Interviewer: The target is a DUF7079 domain-containing protein from Bacteroidota: MIPSVNIKERTPIWIALSDFYLDTELQDSDFRYIAKTILESPYTFDEIKSINKYEVFPVLQSNLMQPAGEWAGFNEKILIKAITDHLAARNRINTMMISISYARYGWMQEDYWERLEKMYTQMKKDQK

The starting nanobody, numbered sequentially along the chain, is: QVQLVESGGGLVQAGGSLRLSCAASGSVSSIGAVGWYRQAPGKQRELVAVITSRGEIAYADSVEGRSTISSDNAKNTVYLQLSSLKPEDTAVYYCNAFVKVGRRPKDYSEYWGQGTQVTVSS

Modelled complex:
């Protein structure tokens, strides 16, 4: 049995991170929104990176491999179902395959993660 | 507009070592990741190792502990050191580079070298 994920807490994070997989270029306002969503969540920034790698990336990375992908936003109901179905099928072998795929393709998001971390860090300081 | 040239392949006895080199030329400043792949006869091309421009490294399970990937940025060259070679390591080894060409994660071009043969005799 896979430990249960709190879907209500996770859903805003899944939706926010899905923006990294859109065909459009994210702007500062997008990173500010994503950082705000993270700050309002119960997760640390490291946990957010893990959620992306193991939960969002396996479901959405293929959109970055297509000539014409989603550019306006992913349907929330379809996204949540795709992620939850993928998690329900999780085992040791497919977890290892995710790590290998992430090693190969995860670098594609490095600029976005750098921008997000800067925005998150500044906004966290401002909350003091 | 990146060209990749592999070198360092050859015939080696089992247990031996080889150092493969991937020299990059052209618009090399935008390279985001360099990987080594191999293809044995009748098999699909498989990842061996990857190094990113930030220095992150990953290895395939089949070569972990027996290979080391590194870079020399002054020479625009990535190395793959193979040790404890086995007949199963016999393959053409290819260098691959992902080059960032725009601001979106999907904005990249992929380049391949022509490959270098590694043959491990028993």
């Amino acid at each position: 049995m896979i430990p249960s994920v709190n879907i209500k807490e996770r859903t805003p994070i899944w939706i926010a991170l899905s923006d990294f997989y859109l065909d459009t270029e994210l702007q500062d306002s997008d990173f500010r929104y994503i950082a705000k969503t993270i700050l309002e969540s119960p997760y640390t920034f490291d946990e957010i990176k893990s959620i992306n790698k193991y939960e969002v990336f396996p479901v959405l990375q293929s959109n970055l491999m297509q000539p014409a992908g989603e550019w306006a936003g992913f349907n929330e109901k379809i996204l949540i179902k795709a992620i939850t179905d993928h998690l329900a099928a999780r085992n040791r072998i497919n977890t290892m395959m995710i790590s290998i795929s992430y090693a190969r393709y995860g670098w594609m998001q490095e600029d976005y993660w750098e921008r997000l971390e800067k925005m998150y860090t500044q906004m966290k300081k401002d909350q003091k | 507009q990146v060209q990749l040239v592999e070198s360092g392949g050859g015939l080696v006895q089992a247990g031996g070592s080889l150092r493969l080199s991937c020299a990059a030329s052209g618009s090399v400043s935008s390279i985001g990741a360099v990987g080594w792949y191999r293809q044995a006869p009748g098999k699909q091309r498989e990842l061996v190792a990857v190094i990113t421009s930030r220095g992150e490294i990953a290895y395939a399970d089949s070569v972990e502990g027996r290979s080391t990937i590194s870079s020399d940025n002054a020479k625009n060259t990535v190395y793959l050191q193979l040790s404890s070679l086995k007949p199963e390591d016999t393959a053409v080894y290819y260098c691959n580079a992902f080059v960032k060409v725009g601001r979106r994660p999907k904005d990249y071009s992929e380049y391949w070298g022509q490959g270098t043969q590694v043959t491990v005799s028993s």

Designer: Every structure and change in binding here is a computed prediction, not a measurement.

Interviewer: What happens when binder Gly32 goes to Leu and Pro105 to Leu?

Designer: The mutant ranks far worse, with no reliable pose. Gly32 in CDR1 only grazes target Trp107, while Pro105 in CDR3 rests against target Leu64, Met108 and Tyr112. Proline's ring may help shape that loop, but the two effects can't be separated.

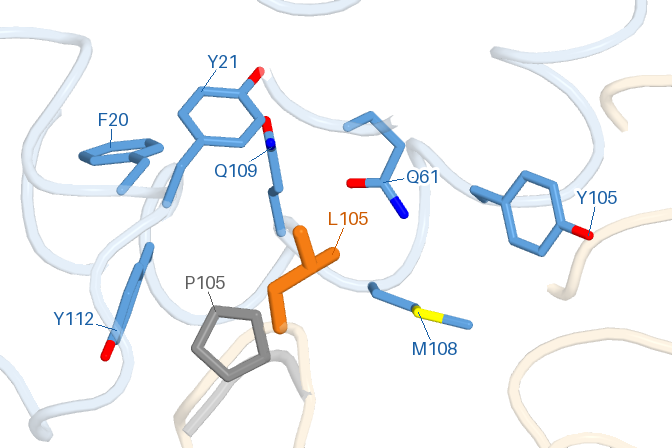
Pro105 to Leu near target Tyr21, Met108 and Tyr112, with the old side chain gray, the new one orange and target residues blue. These views use one predicted model apiece and draw its polar contacts as dashes; the text follows the consensus of the predictions, so the two can differ.

Interviewer: And Thr52 to Leu with Ser53 to His, in CDR2?

Designer: That is predicted to be strongly deleterious. Thr52 lies against target Trp107 and Ser53 brushes target Glu110. Larger side chains may crowd this spot, though the model offers no dependable complex to check.

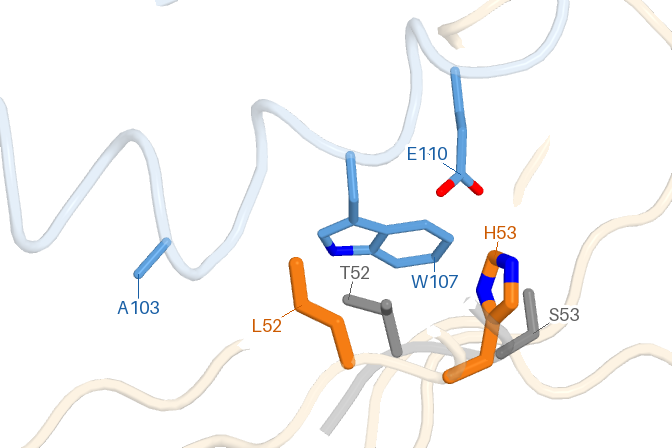
Thr52 to Leu and Ser53 to His beside target Ala103, Trp107 and Glu110.

Interviewer: How about Gly32 to Ala, Thr52 to Asn, Arg104 to Asn and Lys106 to Phe?

Designer: By the model, this mutant is much less likely to bind, and its placement is uncertain. Originally, binder Arg104 hydrogen-bonds to target Asp23's backbone. Lys106 forms a salt bridge with Asp23 and bonds to the backbone of target Gln66 and Pro67. Disturbing both could matter, but no single swap can be blamed.

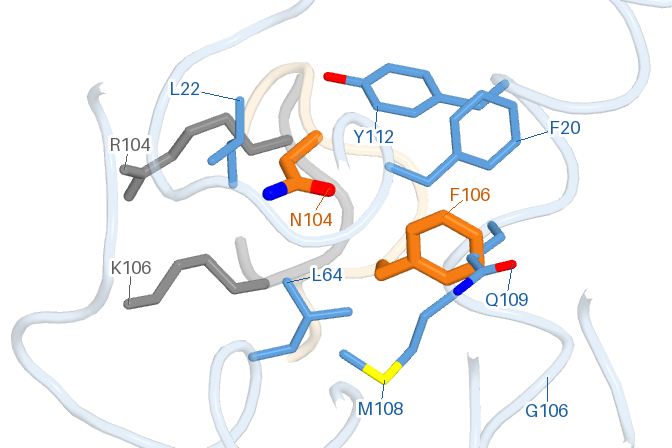
Lys106 to Phe and Arg104 to Asn, laid onto the earlier pose near target Leu22, Leu64 and Tyr112.

Interviewer: What about Pro105 to Ser with Lys106 to Arg?

Designer: It ranks far worse and finds no convincing pose. Arginine keeps the positive charge that suits target Asp23, so charge alone seems insufficient. Serine may loosen the loop and give up proline's nonpolar contacts.

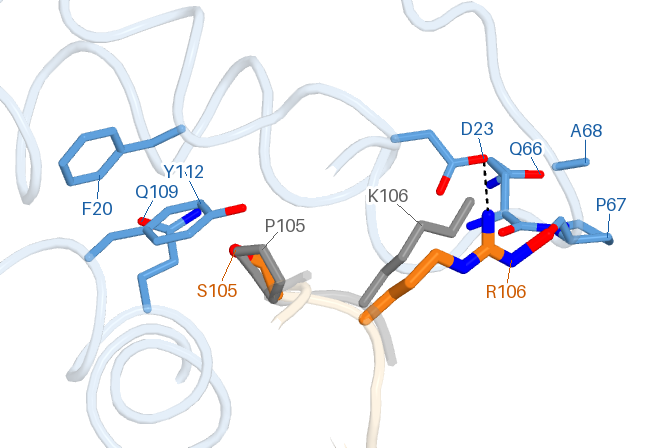
Lys106 to Arg and Pro105 to Ser near target Asp23, Gln66 and Tyr112.

Interviewer: Gly32 to Lys with binder Arg104 to Glu?

Designer: The pair is predicted to be highly deleterious, leaving no trustworthy pose. Arg104 lies along target Asp23, Thr24 and Glu25, an acidic stretch that would plausibly repel glutamate. The lysine may contribute too.

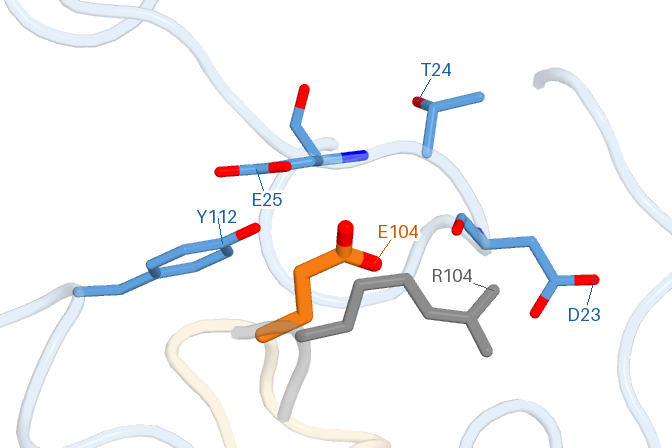
Arg104 to Glu beside target Asp23, Thr24 and Glu25.

Interviewer: Suppose Gly32 goes to Tyr and Pro105 to Tyr.

Designer: That ranks far worse, and the model can't place it reliably. Bulky rings may not fit where glycine skirts target Trp107 or proline meets target Met108 and Tyr112. The starting design remains the running best.

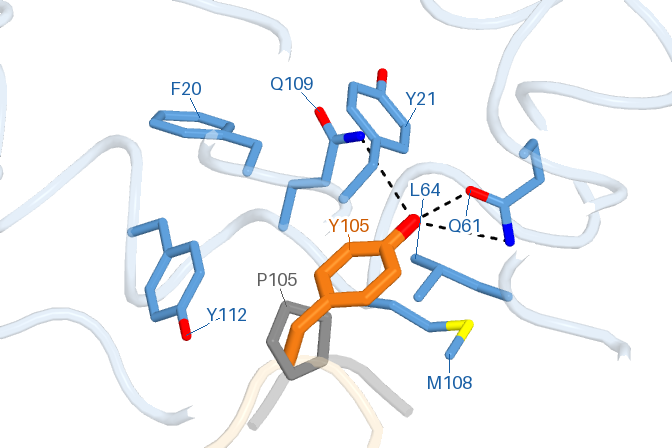
Pro105 to Tyr among target Tyr21, Leu64, Met108 and Tyr112.

Interviewer: What does Thr52 to Asn with Arg54 to Asn do?

Designer: It ranks far better and becomes the running best. Asn52 keeps the contact with target Trp107, and its amide adds a hydrogen bond to target Ala103's backbone. Asn54 gives up arginine's salt bridges to target Glu110 and Glu114, while binder Glu56 now touches target Tyr102. The new bond may seat CDR2 better, though either swap could be responsible.

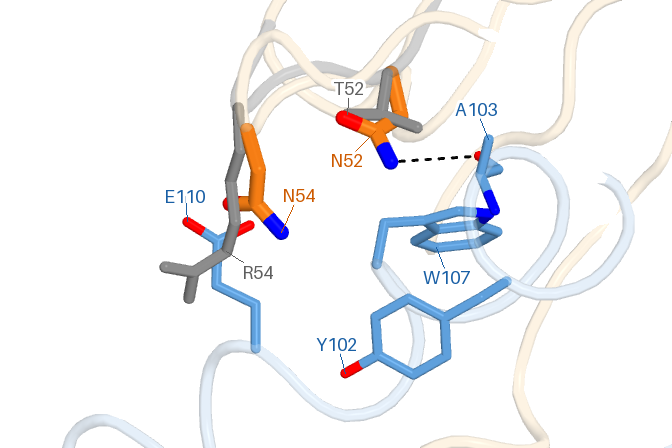
Arg54 to Asn and Thr52 to Asn near target Ala103, Trp107 and Glu110, with the old binder laid onto the new pose.

Interviewer: From there, Val28 to Ile with Lys106 to Phe?

Designer: The model finds this much less likely to bind and gives no firm pose. Val28 in CDR1 has no lasting target contact, and phenylalanine can't make lysine's salt bridge or side-chain hydrogen bonds. Without a pose, the cause stays open.

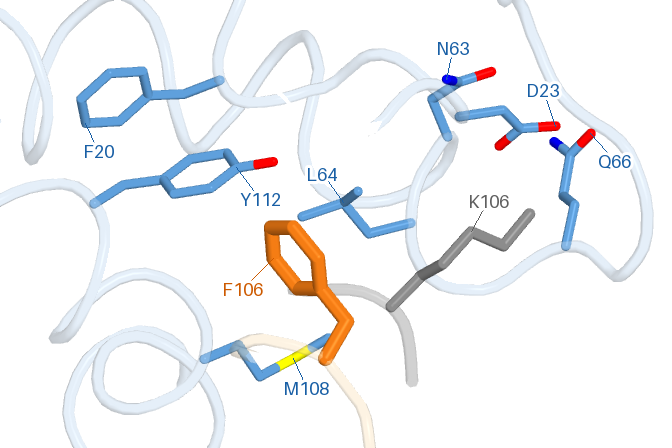
Lys106 to Phe, laid onto the earlier pose near target Asp23, Leu64 and Gln66.

Interviewer: And Phe98 to Ala with binder Arg104 to Asn, both in CDR3?

Designer: That ranks worse. Ala98 still touches target Trp107 but no longer reaches target Tyr105. Asn104 keeps the hydrogen bond to target Asp23's backbone and adds one to Thr24's. Meanwhile binder Lys100 loses its salt bridge to target Asp111, and Pro105 leaves target Leu64. The lost contacts may outweigh the gains.

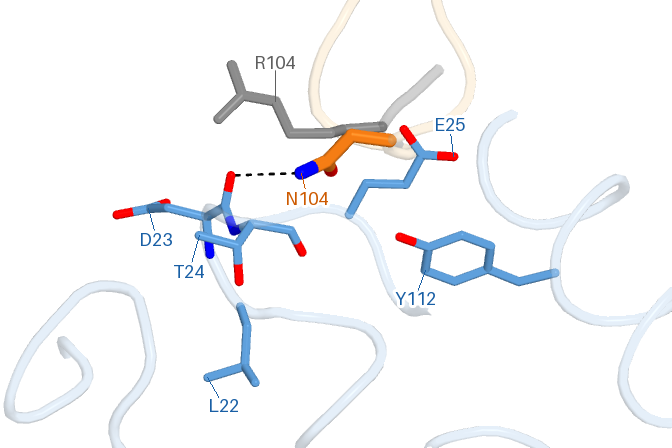
Arg104 to Asn alongside target Asp23, Thr24 and Glu25.

Interviewer: How does Arg103 to Gly with Lys106 to Phe fare?

Designer: It is predicted to be strongly deleterious, with no credible pose. In the running best, Arg103 forms a salt bridge with target Glu25, so the pair removes two positive charges facing the acidic loop. Glycine may also make CDR3 too flexible.

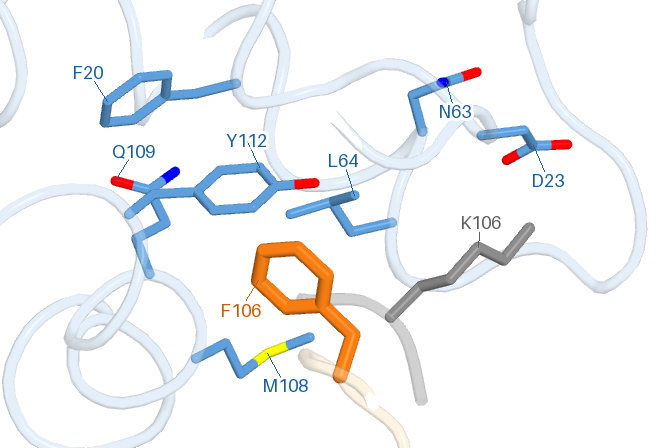
Lys106 to Phe, laid onto the earlier pose near target Asp23, Leu64 and Met108.

Interviewer: Take Ser53 to Gly, Ala58 to Pro, Lys100 to Ser and Tyr108 to Gln.

Designer: Together they rank far worse, and the pose is unresolved. In the running best, Ser53 hydrogen-bonds to target Glu110, Ala58 touches target Ile100, Lys100 pairs with target Asp111, and Tyr108 covers target Trp107 and Met108. Any of these could be disrupted, and proline may distort the backbone.

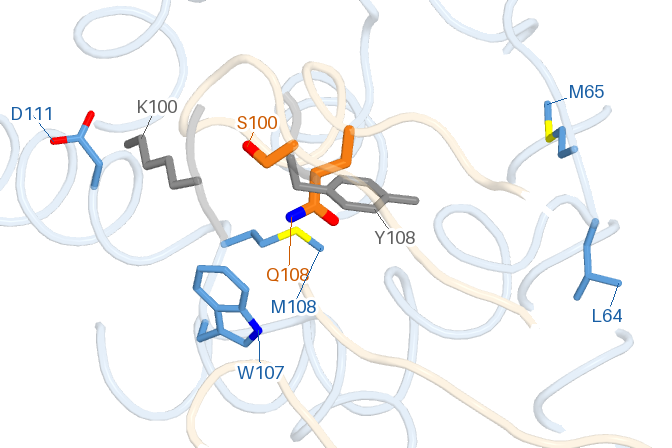
Tyr108 to Gln and Lys100 to Ser near target Trp107, Met108 and Asp111.

Interviewer: What about binder Arg104 to Tyr with binder Glu110 to Asp?

Designer: Binding is much less likely, by the model. Tyr104 still lies against target Thr24 and Glu25 but loses the hydrogen bond to Asp23's backbone. Binder Arg103 stops packing against Glu25, and Lys106 loses its bond to target Pro67. Neither residue at binder position 110 makes steady contact, so a weaker hold on the acidic loop is a plausible explanation.

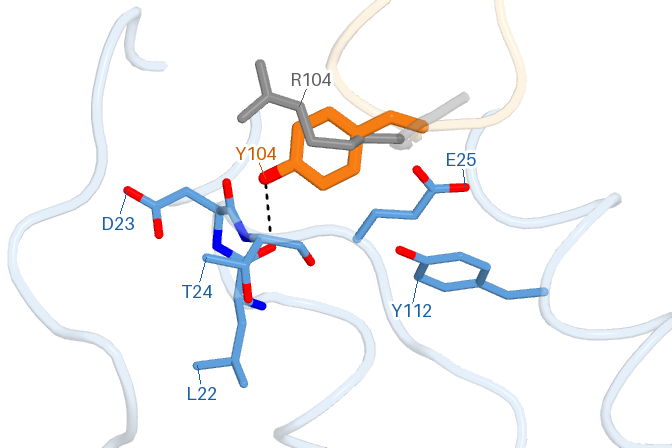
Arg104 to Tyr beside target Asp23, Thr24 and Glu25.

Interviewer: And Asn52 to Thr, Asn54 to Arg, Phe98 to Leu and Val101 to Leu?

Designer: This mutant ranks far worse. Thr52 lacks the bond to target Ala103 and the packing on target Trp107, and binder Val50 loses Ala103 too, although Arg54 regains its salt bridge to target Glu110. Leu98 touches target Arg104, Tyr105 and Trp107, while position 101 stays clear of the target. Undoing the earlier CDR2 gain probably explains the drop.

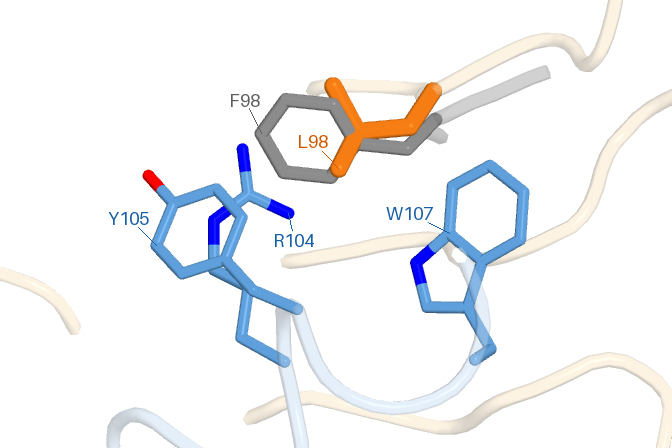
Phe98 to Leu against target Arg104, Tyr105 and Trp107.

Interviewer: What happens with Phe98 to Leu and Lys106 to Phe?

Designer: The pair is predicted to be beneficial and becomes the running best. Phe106 trades lysine's polar contacts for a largely aromatic and nonpolar site formed by target Tyr21, Phe57, Gln61, Tyr105, Met108 and Gln109. Leu98 keeps target Tyr105, leaves Trp107, and gains Arg104 and Met108. Binder Asn96 now hydrogen-bonds to target Arg104, while Lys100 loses its salt bridge.

Interviewer: Why does Phe106 fare differently here?

Designer: Its earlier mutants all keep Phe98, so the smaller leucine may let CDR3 settle with the ring buried. Those mutants carry other swaps too, so this is an inference.

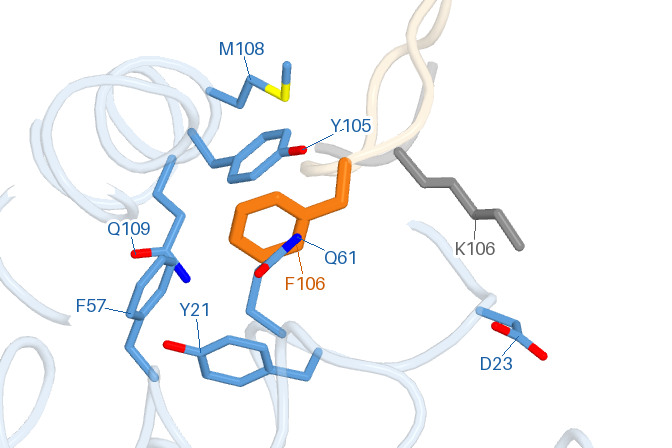
Lys106 to Phe among target Tyr21, Phe57, Tyr105 and Met108.

Interviewer: And Ala33 to Val, Glu56 to Asn, Lys100 to Leu and Val101 to Arg?

Designer: They rank better and are carried forward. Val33 in CDR1 keeps alanine's contacts with target Arg104 and Trp107, perhaps filling the space more fully. Leu100 touches target Trp107 and Met108 as lysine does, and may suit them better now that the salt bridge is gone. Neither Asn56 nor Arg101 makes steady contact, but binder Arg103 gains a salt bridge to target Asp111. The credit can't be divided.

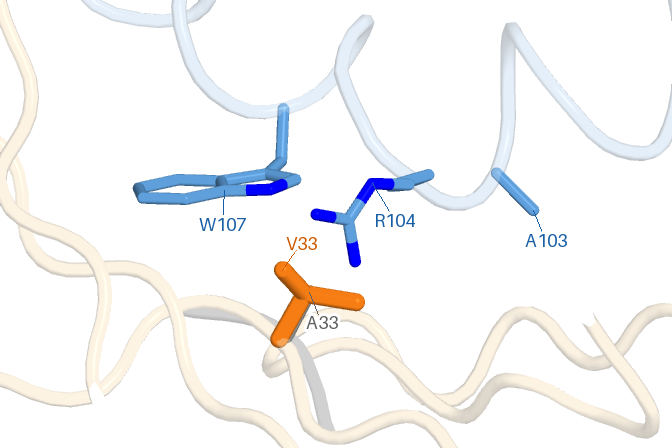
Ala33 to Val beside target Ala103, Arg104 and Trp107.

Interviewer: Which design is best overall?

Designer: That last mutant, which ranks far better than the start and has a confidently predicted interface: QVQLVESGGGLVQAGGSLRLSCAASGSVSSIGVVGWYRQAPGKQRELVAVINSNGNIAYADSVEGRSTISSDNAKNTVYLQLSSLKPEDTAVYYCNALVLRGRRPFDYSEYWGQGTQVTVSS

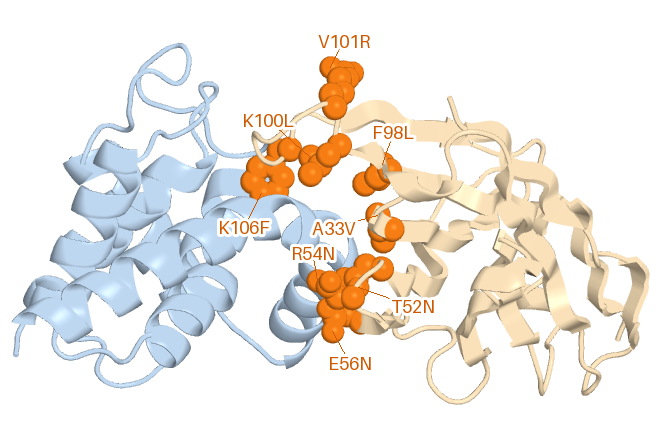
The final complex, with the target pale blue, the binder pale orange and side chains that differ from the start as orange spheres.

Interviewer: So what does this target want from a binder?

Designer: The predictions favor nonpolar cover for the target's helical surface around Tyr105, Trp107 and Met108, supplied by binder Val33, Leu98, Leu100, Pro105 and Tyr108. They favor an aromatic ring at 106, reaching target Tyr21 and Phe57, though only in mutants with Leu98.

Around that core, they favor Asn52 bonding to target Ala103's backbone, paired with Asn54, and binder Tyr37, Asn96 and Glu110 as polar partners for target Arg104. Arginines at binder 103 and 104 suit target Asp111 and the acidic loop from Asp23 to Glu25.

Mutants that replace Gly32, Pro105 or those arginines, or enlarge residues 52 and 53 together, all rank lower, so those changes look best avoided, although none is tested alone. Salt bridges are not always worth keeping, since the favored design gives up those first made by binder residues 54, 100 and 106.